Antibody Fv variants against lactoylglutathione lyase

The target is lactoylglutathione lyase from Pseudomonadota: MNTEITSSNTPHAILYTMVRVKDLDRSLRFYCDALGMQEMRRETFADAKFTLVFVGYANSSALIELTYNWGDNSYSHGTGYGHIALEVQNIQQVCNHLSEFGIKIVRAPGPMKMAPDETAEREIIAFIEDPDGYKIELIQAP

The starting Fv, numbered sequentially along each chain, is: VH: QVQLVQSGAEVKKPGSSVKVSCKASGGSFSDNPIHWVRQAPGQGLEWIGRINPFFDTLNYNQKFKGRATITADKSTSTAYMELSSLRSEDTAVYYCARVVSTRSKARFYWGQGTLVTVSS VL: QIQLTQSPSSLSASVGDRVTITCSASSSIVNVYWYQQKPGKAPKAWIYYTNNLESGVPSRFSGSGSGTDYTLTISSLQPEDFATYYCQQIENDDLTFGGGTKVEIK

Co-folded model of the target and the binder:
């Protein structure tokens, strides 16, 4: 009979990545209506004047936290921010769908310029921007 | 019901500009892109460009870059297309079209068209 | 920019005829849309995503194709079907129309 003891000395999951958004309805149109995410949780802090919305896919525990500070805000992303990557089954079909929503395709679908070696297949990728300028990479599933 | 109502017909001289309006009613104006398409007499459909006022995005057909300007006014639910340096070959019916998209389909709703005649 | 070439540019047909219209793309695309336009009227959405009929479109219409070659077929032409038909695509924010196919009586 085999018995295992699991250590809990380290974190065990990434729960979400947070981004600040200027307009919550615009972001939800982008992440939920266009990208097919679901709103998983919403928390309104009226005294502190902000709203948090957590979005993601039903088949994944990874979430994006959309932080809306009420009022007229502007944000800088700095030089160190990269992007969030999303897996897609048919990248051209997804990009065409996003174009129907009027979402900007920053980089059209195509193979990466580089591969880890000359024999590796190149990933097929595209880039889009969310309404606040956050870049999102789309990667075609193998 | 989604409805698009365009401004009336215009007669213009070569070298001038025209600005056509497209007012949306029924449903949210800002949720969906508005396209501009023209049709010269006896000819086919030609895409000019689009605007999505919700995402603040603009795209133009390369042929019209530099001459066409597409704008929108969310407060009046009205989109505009201005074409400058008019020539006789710009004589056409100008349509606006709204694309209402879901996860599984897109549906186009067309305005009634605006005849622009360019003649000396 | 992806060019769409429609064939034929016009055709004459009788009520009851089977009519096939083609739309060829200059490079591979995922889907086309089809529009019906009658004289003096705005185009009407007819077929979306290659083979899905818009609401109210009669079942005698069908669409098919993939890659560079797409078709619209009318199995038994009716008097109300005499119109001009356009294909359209939207790959990479590059929206283009075919040149149209006019379907005429006689």
């Amino acid at each position: 009979m085999n018995t295992e003891i699991t250590s809990s000395n380290t974190p065990h999951a990434i729960l979400y990545t947070m981004v600040r958004v200027k307009d919550l309805d615009r972001s939800l149109r982008f992440y939920c209506d266009a990208l097919g995410m679901q709103e998983m949780r919403r928390e309104t802090f009226a005294d502190a004047k902000f709203t948090l919305v957590f979005v993601g896919y039903a088949n994944s525990s990874a979430l994006i936290e959309l932080t809306y500070n009420w009022g007229d805000n502007s944000y800088s992303h700095g030089t160190g921010y990269g992007h969030i990557a999303l897996e897609v089954q048919n990248i051209q079909q997804v990009c065409n769908h996003l174009s129907e929503f009027g979402i900007k395709i920053v980089r059209a679908p195509g193979p990466m310029k580089m591969a880890p070696d000359e024999t590796a297949e190149r990933e097929i990728i595209a880039f889009i921007e969310d309404p606040d300028g956050y870049k999102i990479e789309l990667i075609q599933a193998p | 019901q989604v409805q698009l109502v365009q401004s009336g017909a215009e007669v213009k001289k070569p070298g001038s500009s025209v600005k056509v309006s497209c007012k949306a009613s029924g449903g949210s104006f800002s949720d969906n892109p508005i396209h501009w398409v023209r049709q010269a007499p006896g000819q086919g459909l030609e895409w000019i460009g689009r605007i999505n006022p919700f995402f603040d995005t603009l795209n133009y057909n390369q042929k019209f870059k530099g001459r066409a300007t597409i704008t929108a006014d969310k407060s009046t639910s009205t989109a505009y297309m201005e074409l400058s340096s008019l020539r006789s070959e710009d004589t056409a019916v100008y349509y606006c079209a709204r694309v209402v998209s879901t996860r599984s389909k897109a549906r186009f709703y067309w305005g009634q068209g605006t005849l622009v005649t360019v003649s000396s | 920019q992806i060019q769409l070439t429609q064939s034929p540019s016009s055709l004459s047909a009788s009520v009851g005829d089977r009519v096939t219209i083609t739309c060829s793309a200059s490079s591979s695309i995922v889907n086309v849309y089809w529009y019906q336009q009658k004289p003096g009227k705005a185009p009407k959405a007819w077929i979306y995503y290659t083979n899905n009929l818009e609401s109210g479109v009669p079942s005698r219409f069908s669409g098919s194709g993939s890659g560079t070659d797409y078709t619209l077929t009318i199995s038994s032409l009716q008097p109300e079907d005499f119109a001009t038909y356009y294909c359209q695509q939207i790959e990479n924010d590059d929206l283009t129309f075919g040149g149209g196919t006019k379907v005429e009586i006689k």

All structures and binding effects here are computed rather than measured, and they may be mistaken.

The first variant changes light-chain isoleucine 90 to glutamine. If this edit were made, binding would probably be compromised. A hydrophobic side chain in CDR-L3 gives way to a polar amide, but neither the start nor the variant can be placed reliably on the target, so contacts cannot explain the result. We keep the starting design.

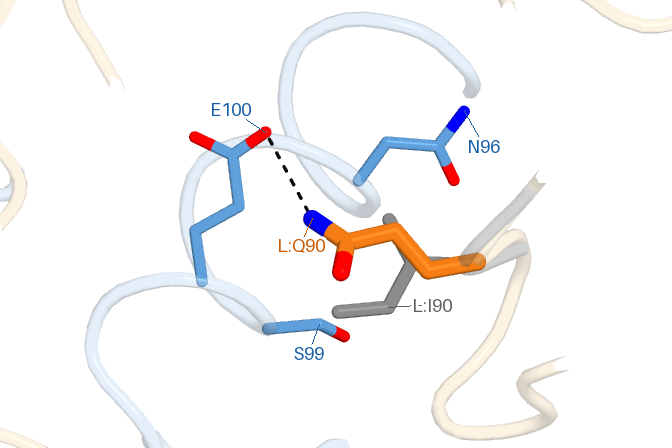
Light-chain isoleucine 90 to glutamine, with the old side chain in gray, the new one in orange, and target Asn96, Ser99 and Glu100 in blue. In every panel, a dashed line is a polar contact in that particular model; the text follows the consensus of the predictions, so the two can differ.

Next, heavy-chain serine 101 to asparagine, together with light-chain aspartate 93 to serine, is predicted to weaken binding. One edit enlarges a polar residue in CDR-H3, and the other removes a charge from CDR-L3. The binding geometry remains too uncertain to interpret, and the start is still the best design so far.

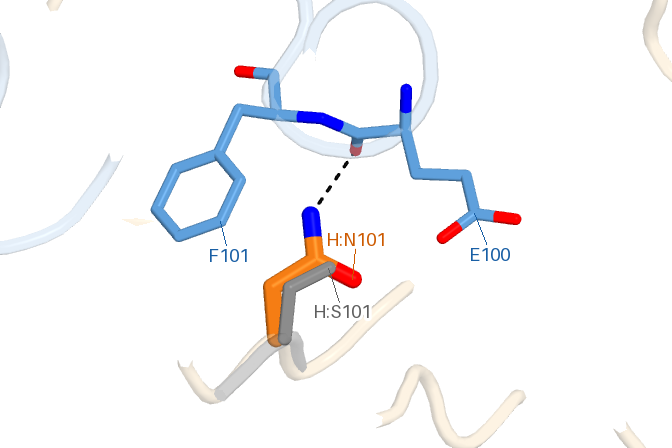
Heavy-chain serine 101 to asparagine, with target Glu100 and Phe101.

If I had to sum up the prediction for heavy-chain arginine 50 to tyrosine with heavy-chain asparagine 52 to methionine, it would be "far better". The Fv now takes a credible position on the target, with both new CDR-H2 residues resting against target Gly102. Glycine has no side chain, so an aromatic ring and a flexible methionine can lie close to its backbone. That fit may explain the gain, although we cannot divide the credit between the edits. Both are carried forward.

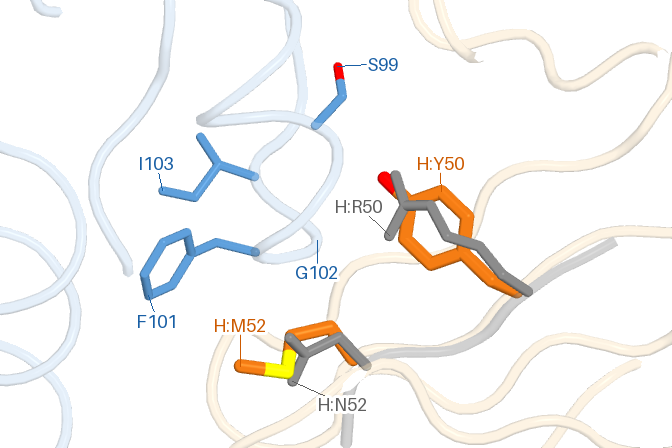
Heavy-chain arginine 50 to tyrosine and asparagine 52 to methionine, with target Ser99, Phe101, Gly102 and Ile103.

Against the target, heavy-chain phenylalanine 55 to tyrosine plus heavy-chain serine 104 to glutamine makes for a far worse predicted binder. In the best design so far, heavy-chain Phe55 nestles among target Arg26, Arg29, Phe30, Ile103 and Pro131, while heavy-chain Ser104 only grazes target His97. The variant has no dependable placement. The pocket may lack room or a hydrogen-bond partner for the added hydroxyl, though the glutamine could also contribute. Neither edit is kept.

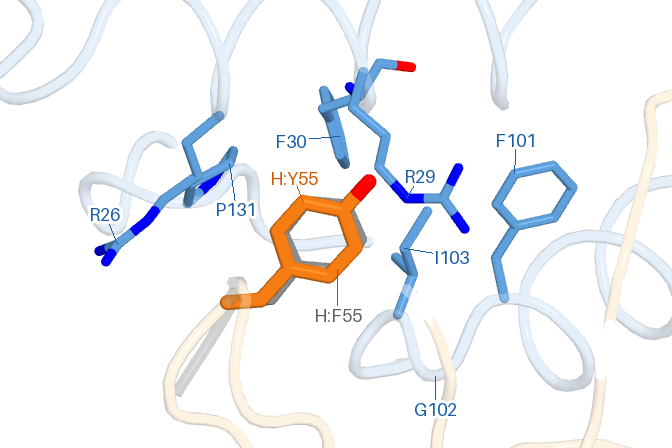
Heavy-chain phenylalanine 55 to tyrosine, with target Arg26, Arg29, Phe30, Ile103 and Pro131.

If we changed heavy-chain tyrosine 50 to threonine and light-chain tyrosine 49 to histidine, binding would probably suffer. The histidine preserves both the hydrogen bond and the packing with target Glu100, but the smaller threonine loses the contact with target Gly102. Elsewhere, heavy-chain Ser101 loses its hydrogen bond to the target Glu100 backbone, and heavy-chain Arg103 loses those to target Met37 and His97. Light-chain Val30 gains contact with target Asn96, and light-chain Asp93 bonds to the target Ile105 backbone, but these gains apparently do not compensate. Both tyrosines stay.

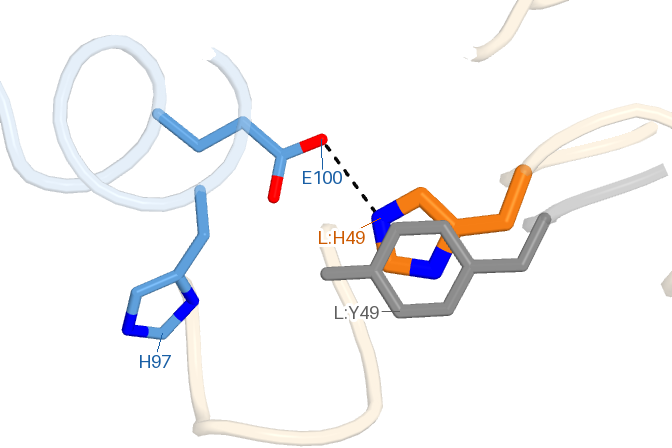
Light-chain tyrosine 49 to histidine, with target His97 and Glu100.

In the calculations, heavy-chain phenylalanine 55 to threonine with heavy-chain serine 104 to threonine is predicted to weaken binding greatly. The Fv no longer settles convincingly on the target. A small, polar threonine probably cannot fill the space that the ring occupies beside target Phe30, Ile103 and Pro131. Both replacements of heavy-chain Phe55 thus suggest a need for a large, nonpolar side chain, although each comes with an edit at heavy-chain position 104. The best design so far stands.

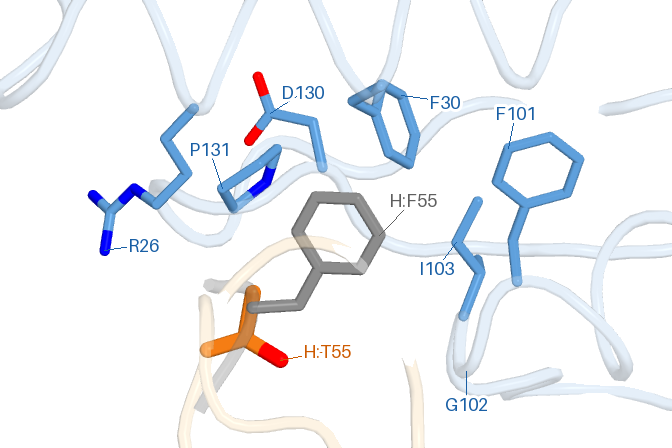
Heavy-chain phenylalanine 55 to threonine, laid onto the earlier design's pose, with target Arg26, Phe30, Ile103 and Pro131.

For heavy-chain phenylalanine 54 to leucine, the prediction in a word is "better". The phenylalanine lies against target Asp25, Arg26 and Arg29, whereas leucine touches only the arginines. The backbone of heavy-chain Arg103 also loses its hydrogen bond to target His97. Leucine may sit more comfortably along the arginines' hydrocarbon stems, but the contacts alone do not explain the improvement. Because this edit is made alone, the credit is its own, and we carry it forward.

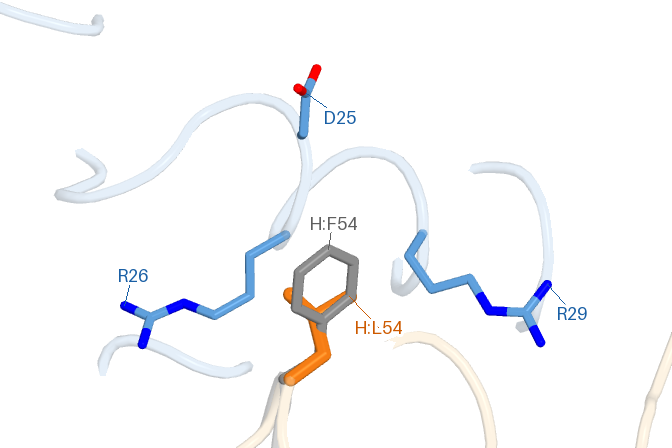
Heavy-chain phenylalanine 54 to leucine, with target Asp25, Arg26 and Arg29.

Heavy-chain asparagine 32 to tryptophan, paired with heavy-chain serine 104 to leucine, is expected to make a worse binder. The tryptophan trades a hydrogen bond to target Arg29 for packing against that residue and target Phe101, and the leucine gives up a faint contact with target His97. Heavy-chain Arg103 lets go of target Gly36 and Met37. Heavy-chain Ser101 shifts its hydrogen bond from the backbone of target Glu100 to the side chain, and light-chain Asn92 picks up target Ala108. The added bulk seems to disturb neighbouring contacts, and we keep neither edit.

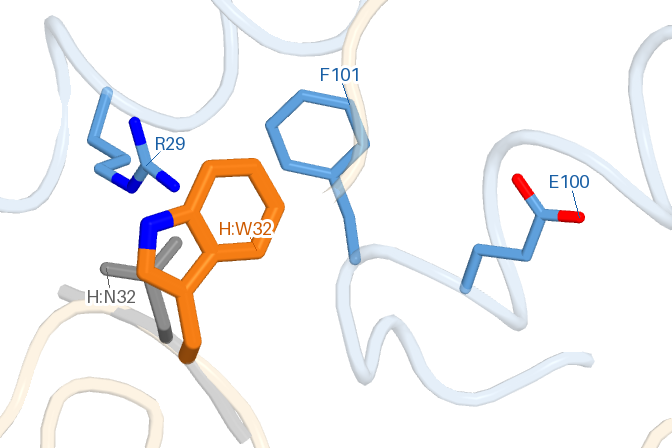
Heavy-chain asparagine 32 to tryptophan, with target Arg29, Glu100 and Phe101.

Were we to change heavy-chain threonine 57 to isoleucine and light-chain tyrosine 33 to phenylalanine, binding would probably be severely compromised. The threonine hydrogen-bonds to the backbone of target Gly102 and leans on target Lys104, while the tyrosine hydrogen-bonds to target Glu100. Each edit removes a hydroxyl, and the resulting complex is too uncertain to read. At least one of those hydroxyls probably matters, so both residues stay.

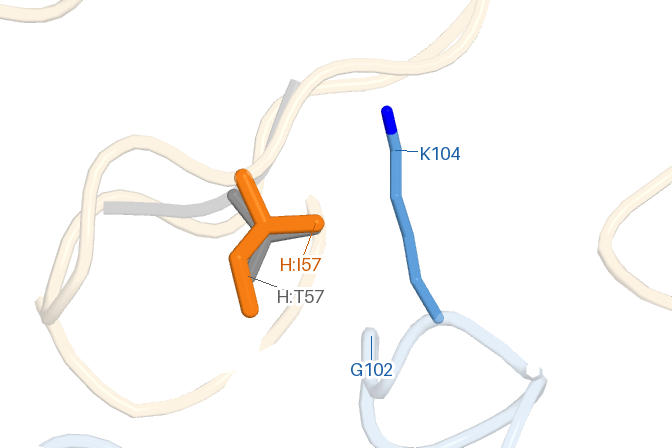
Heavy-chain threonine 57 to isoleucine, laid onto the earlier design's pose, with target Gly102 and Lys104.

Heavy-chain proline 33 to histidine, combined with heavy-chain alanine 106 to arginine, is predicted to weaken binding sharply. The proline sits against target Phe101 and Gly102, and the alanine against target Glu100. An arginine near a glutamate looks attractive on paper, yet the variant finds no reliable binding position. A likely reading is that one or both sites are too tight for a larger residue. We set this variant aside.

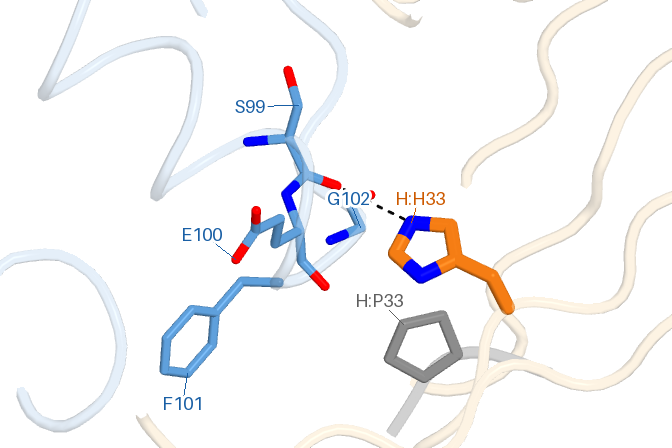
Heavy-chain proline 33 to histidine, with target Ser99, Glu100, Phe101 and Gly102.

To sum up heavy-chain tyrosine 50 to glutamate with heavy-chain arginine 103 to tyrosine, the computed verdict is "far worse". The original tyrosine covers target Gly102, and the arginine lies over target Gly36 while hydrogen-bonding to the backbones of target Cys32 and Met37. With no trustworthy structure for the variant, we can only infer the cause. Glutamate puts a charge where a ring was, and tyrosine cannot match arginine's several hydrogen-bond donors. Both edits are dropped.

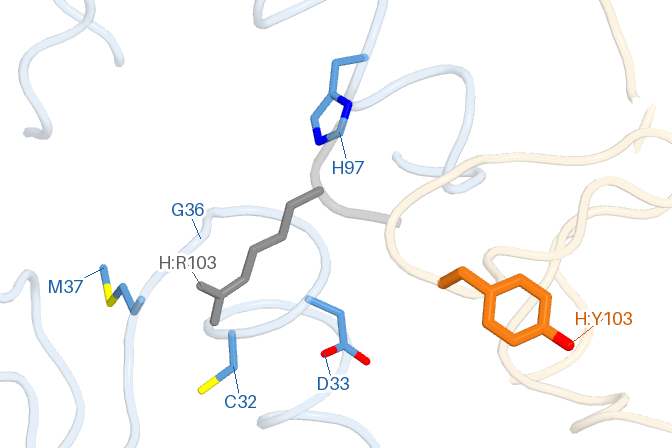
Heavy-chain arginine 103 to tyrosine, laid onto the earlier design's pose, with target Cys32, Asp33, Gly36, Met37 and His97.

Against this target, heavy-chain aspartate 31 to glutamate with light-chain tyrosine 49 to phenylalanine makes for a worse predicted binder. The glutamate keeps the hydrogen bond from its own backbone to target Arg29 and adds packing there. The phenylalanine, lacking a hydroxyl, loses the hydrogen bond to target Glu100 and now only brushes it. That loss plausibly outweighs the extra packing, and the best design so far is unchanged.

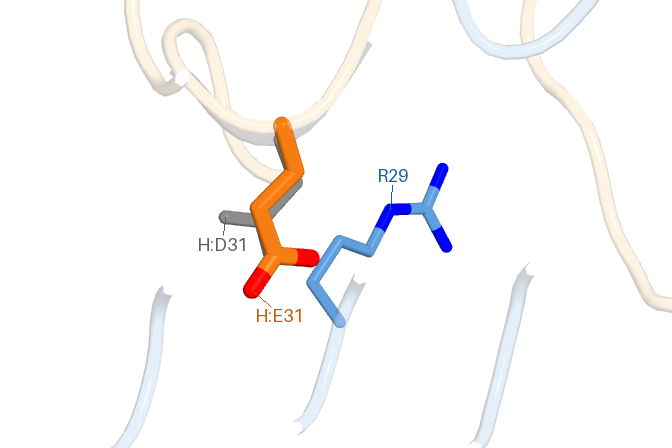
Heavy-chain aspartate 31 to glutamate, with target Arg29.

If we changed heavy-chain aspartate 56 to glutamine and light-chain aspartate 93 to tryptophan, binding would probably be much weaker. Heavy-chain Asp56 forms a salt bridge with target Arg26, which neutral glutamine cannot reproduce. Light-chain Asp93 skims target Ser99, Ile103, Lys104 and Ile105, where tryptophan may be too bulky. Either effect could explain why the variant has no well-defined place on the target. Neither edit is retained.

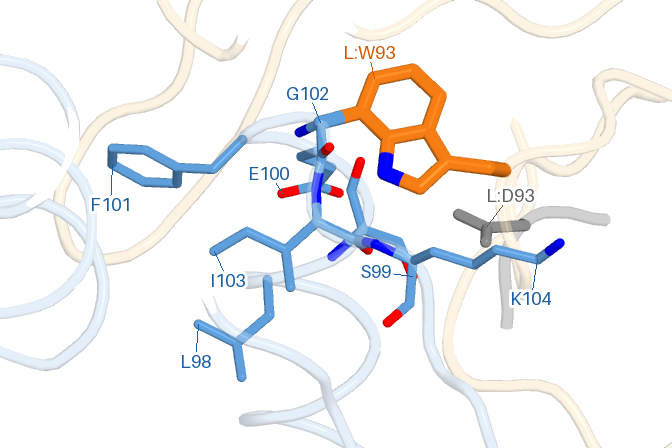
Light-chain aspartate 93 to tryptophan, with the target stretch from Leu98 to Lys104.

Heavy-chain serine 101 to proline, together with light-chain aspartate 93 to asparagine, is predicted to strengthen binding. Proline gives up serine's hydrogen bond to the target Glu100 backbone but packs against both Glu100 and Phe101 of the target. Light-chain Asn93 turns a glancing contact into hydrogen bonds, through its backbone to target Ser99 and through its side chain to the backbones of target Ile103 and Ile105. An amide can both donate and accept, which probably suits this exposed backbone. Light-chain Glu91 loses its hold on target Asn96, yet the pair comes out ahead. Both edits are kept, with their separate contributions unknown.

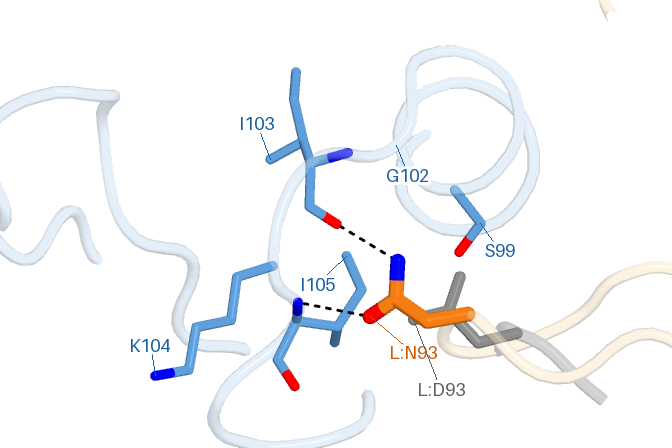
Light-chain aspartate 93 to asparagine, with target Ser99, Gly102, Ile103, Lys104 and Ile105.

The best design overall carries heavy-chain Tyr50, Met52, Leu54 and Pro101 and light-chain Asn93. It is predicted to bind far better than the start, with moderate confidence in its modelled interface.

Its sequence is: VH: QVQLVQSGAEVKKPGSSVKVSCKASGGSFSDNPIHWVRQAPGQGLEWIGYIMPLFDTLNYNQKFKGRATITADKSTSTAYMELSSLRSEDTAVYYCARVVPTRSKARFYWGQGTLVTVSS VL: QIQLTQSPSSLSASVGDRVTITCSASSSIVNVYWYQQKPGKAPKAWIYYTNNLESGVPSRFSGSGSGTDYTLTISSLQPEDFATYYCQQIENNDLTFGGGTKVEIK

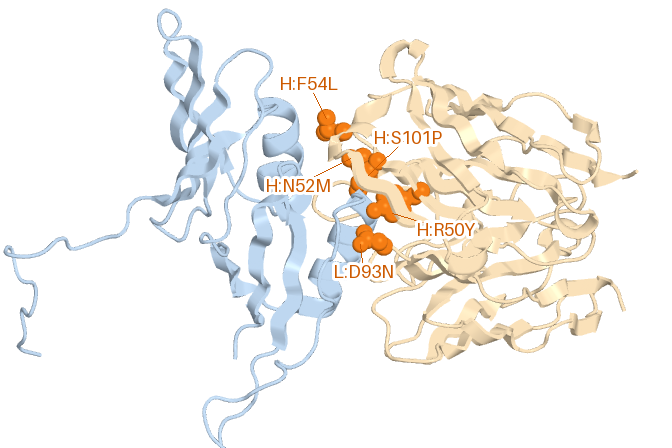
The whole final complex, with the target in pale blue, the binder in pale orange, and the side chains that differ from the start as orange spheres.

The predictions favor a binder that packs closely around target Glu100, Phe101 and Gly102. On the heavy chain, that means Tyr50 and Met52 against the glycine, compact Pro33, Pro101 and Ala106 alongside, and the plain ring of Phe55 in the pocket by target Phe30, Ile103 and Pro131. Beside target Arg26 and Arg29, leucine is preferred to phenylalanine at heavy-chain position 54.

Around this core, they favor matched polar partners: heavy-chain Asp56 for target Arg26, heavy-chain Asn32 for target Arg29, and the hydroxyls of light-chain Tyr33 and Tyr49 for target Glu100. Heavy-chain Thr57 and Arg103 and light-chain Asn93 hydrogen-bond to exposed target backbone. They disfavor removing these polar groups, enlarging the compact residues, and replacing the rings at heavy-chain positions 50 and 55. Since most edits come in pairs, most of these single-position preferences remain inferences.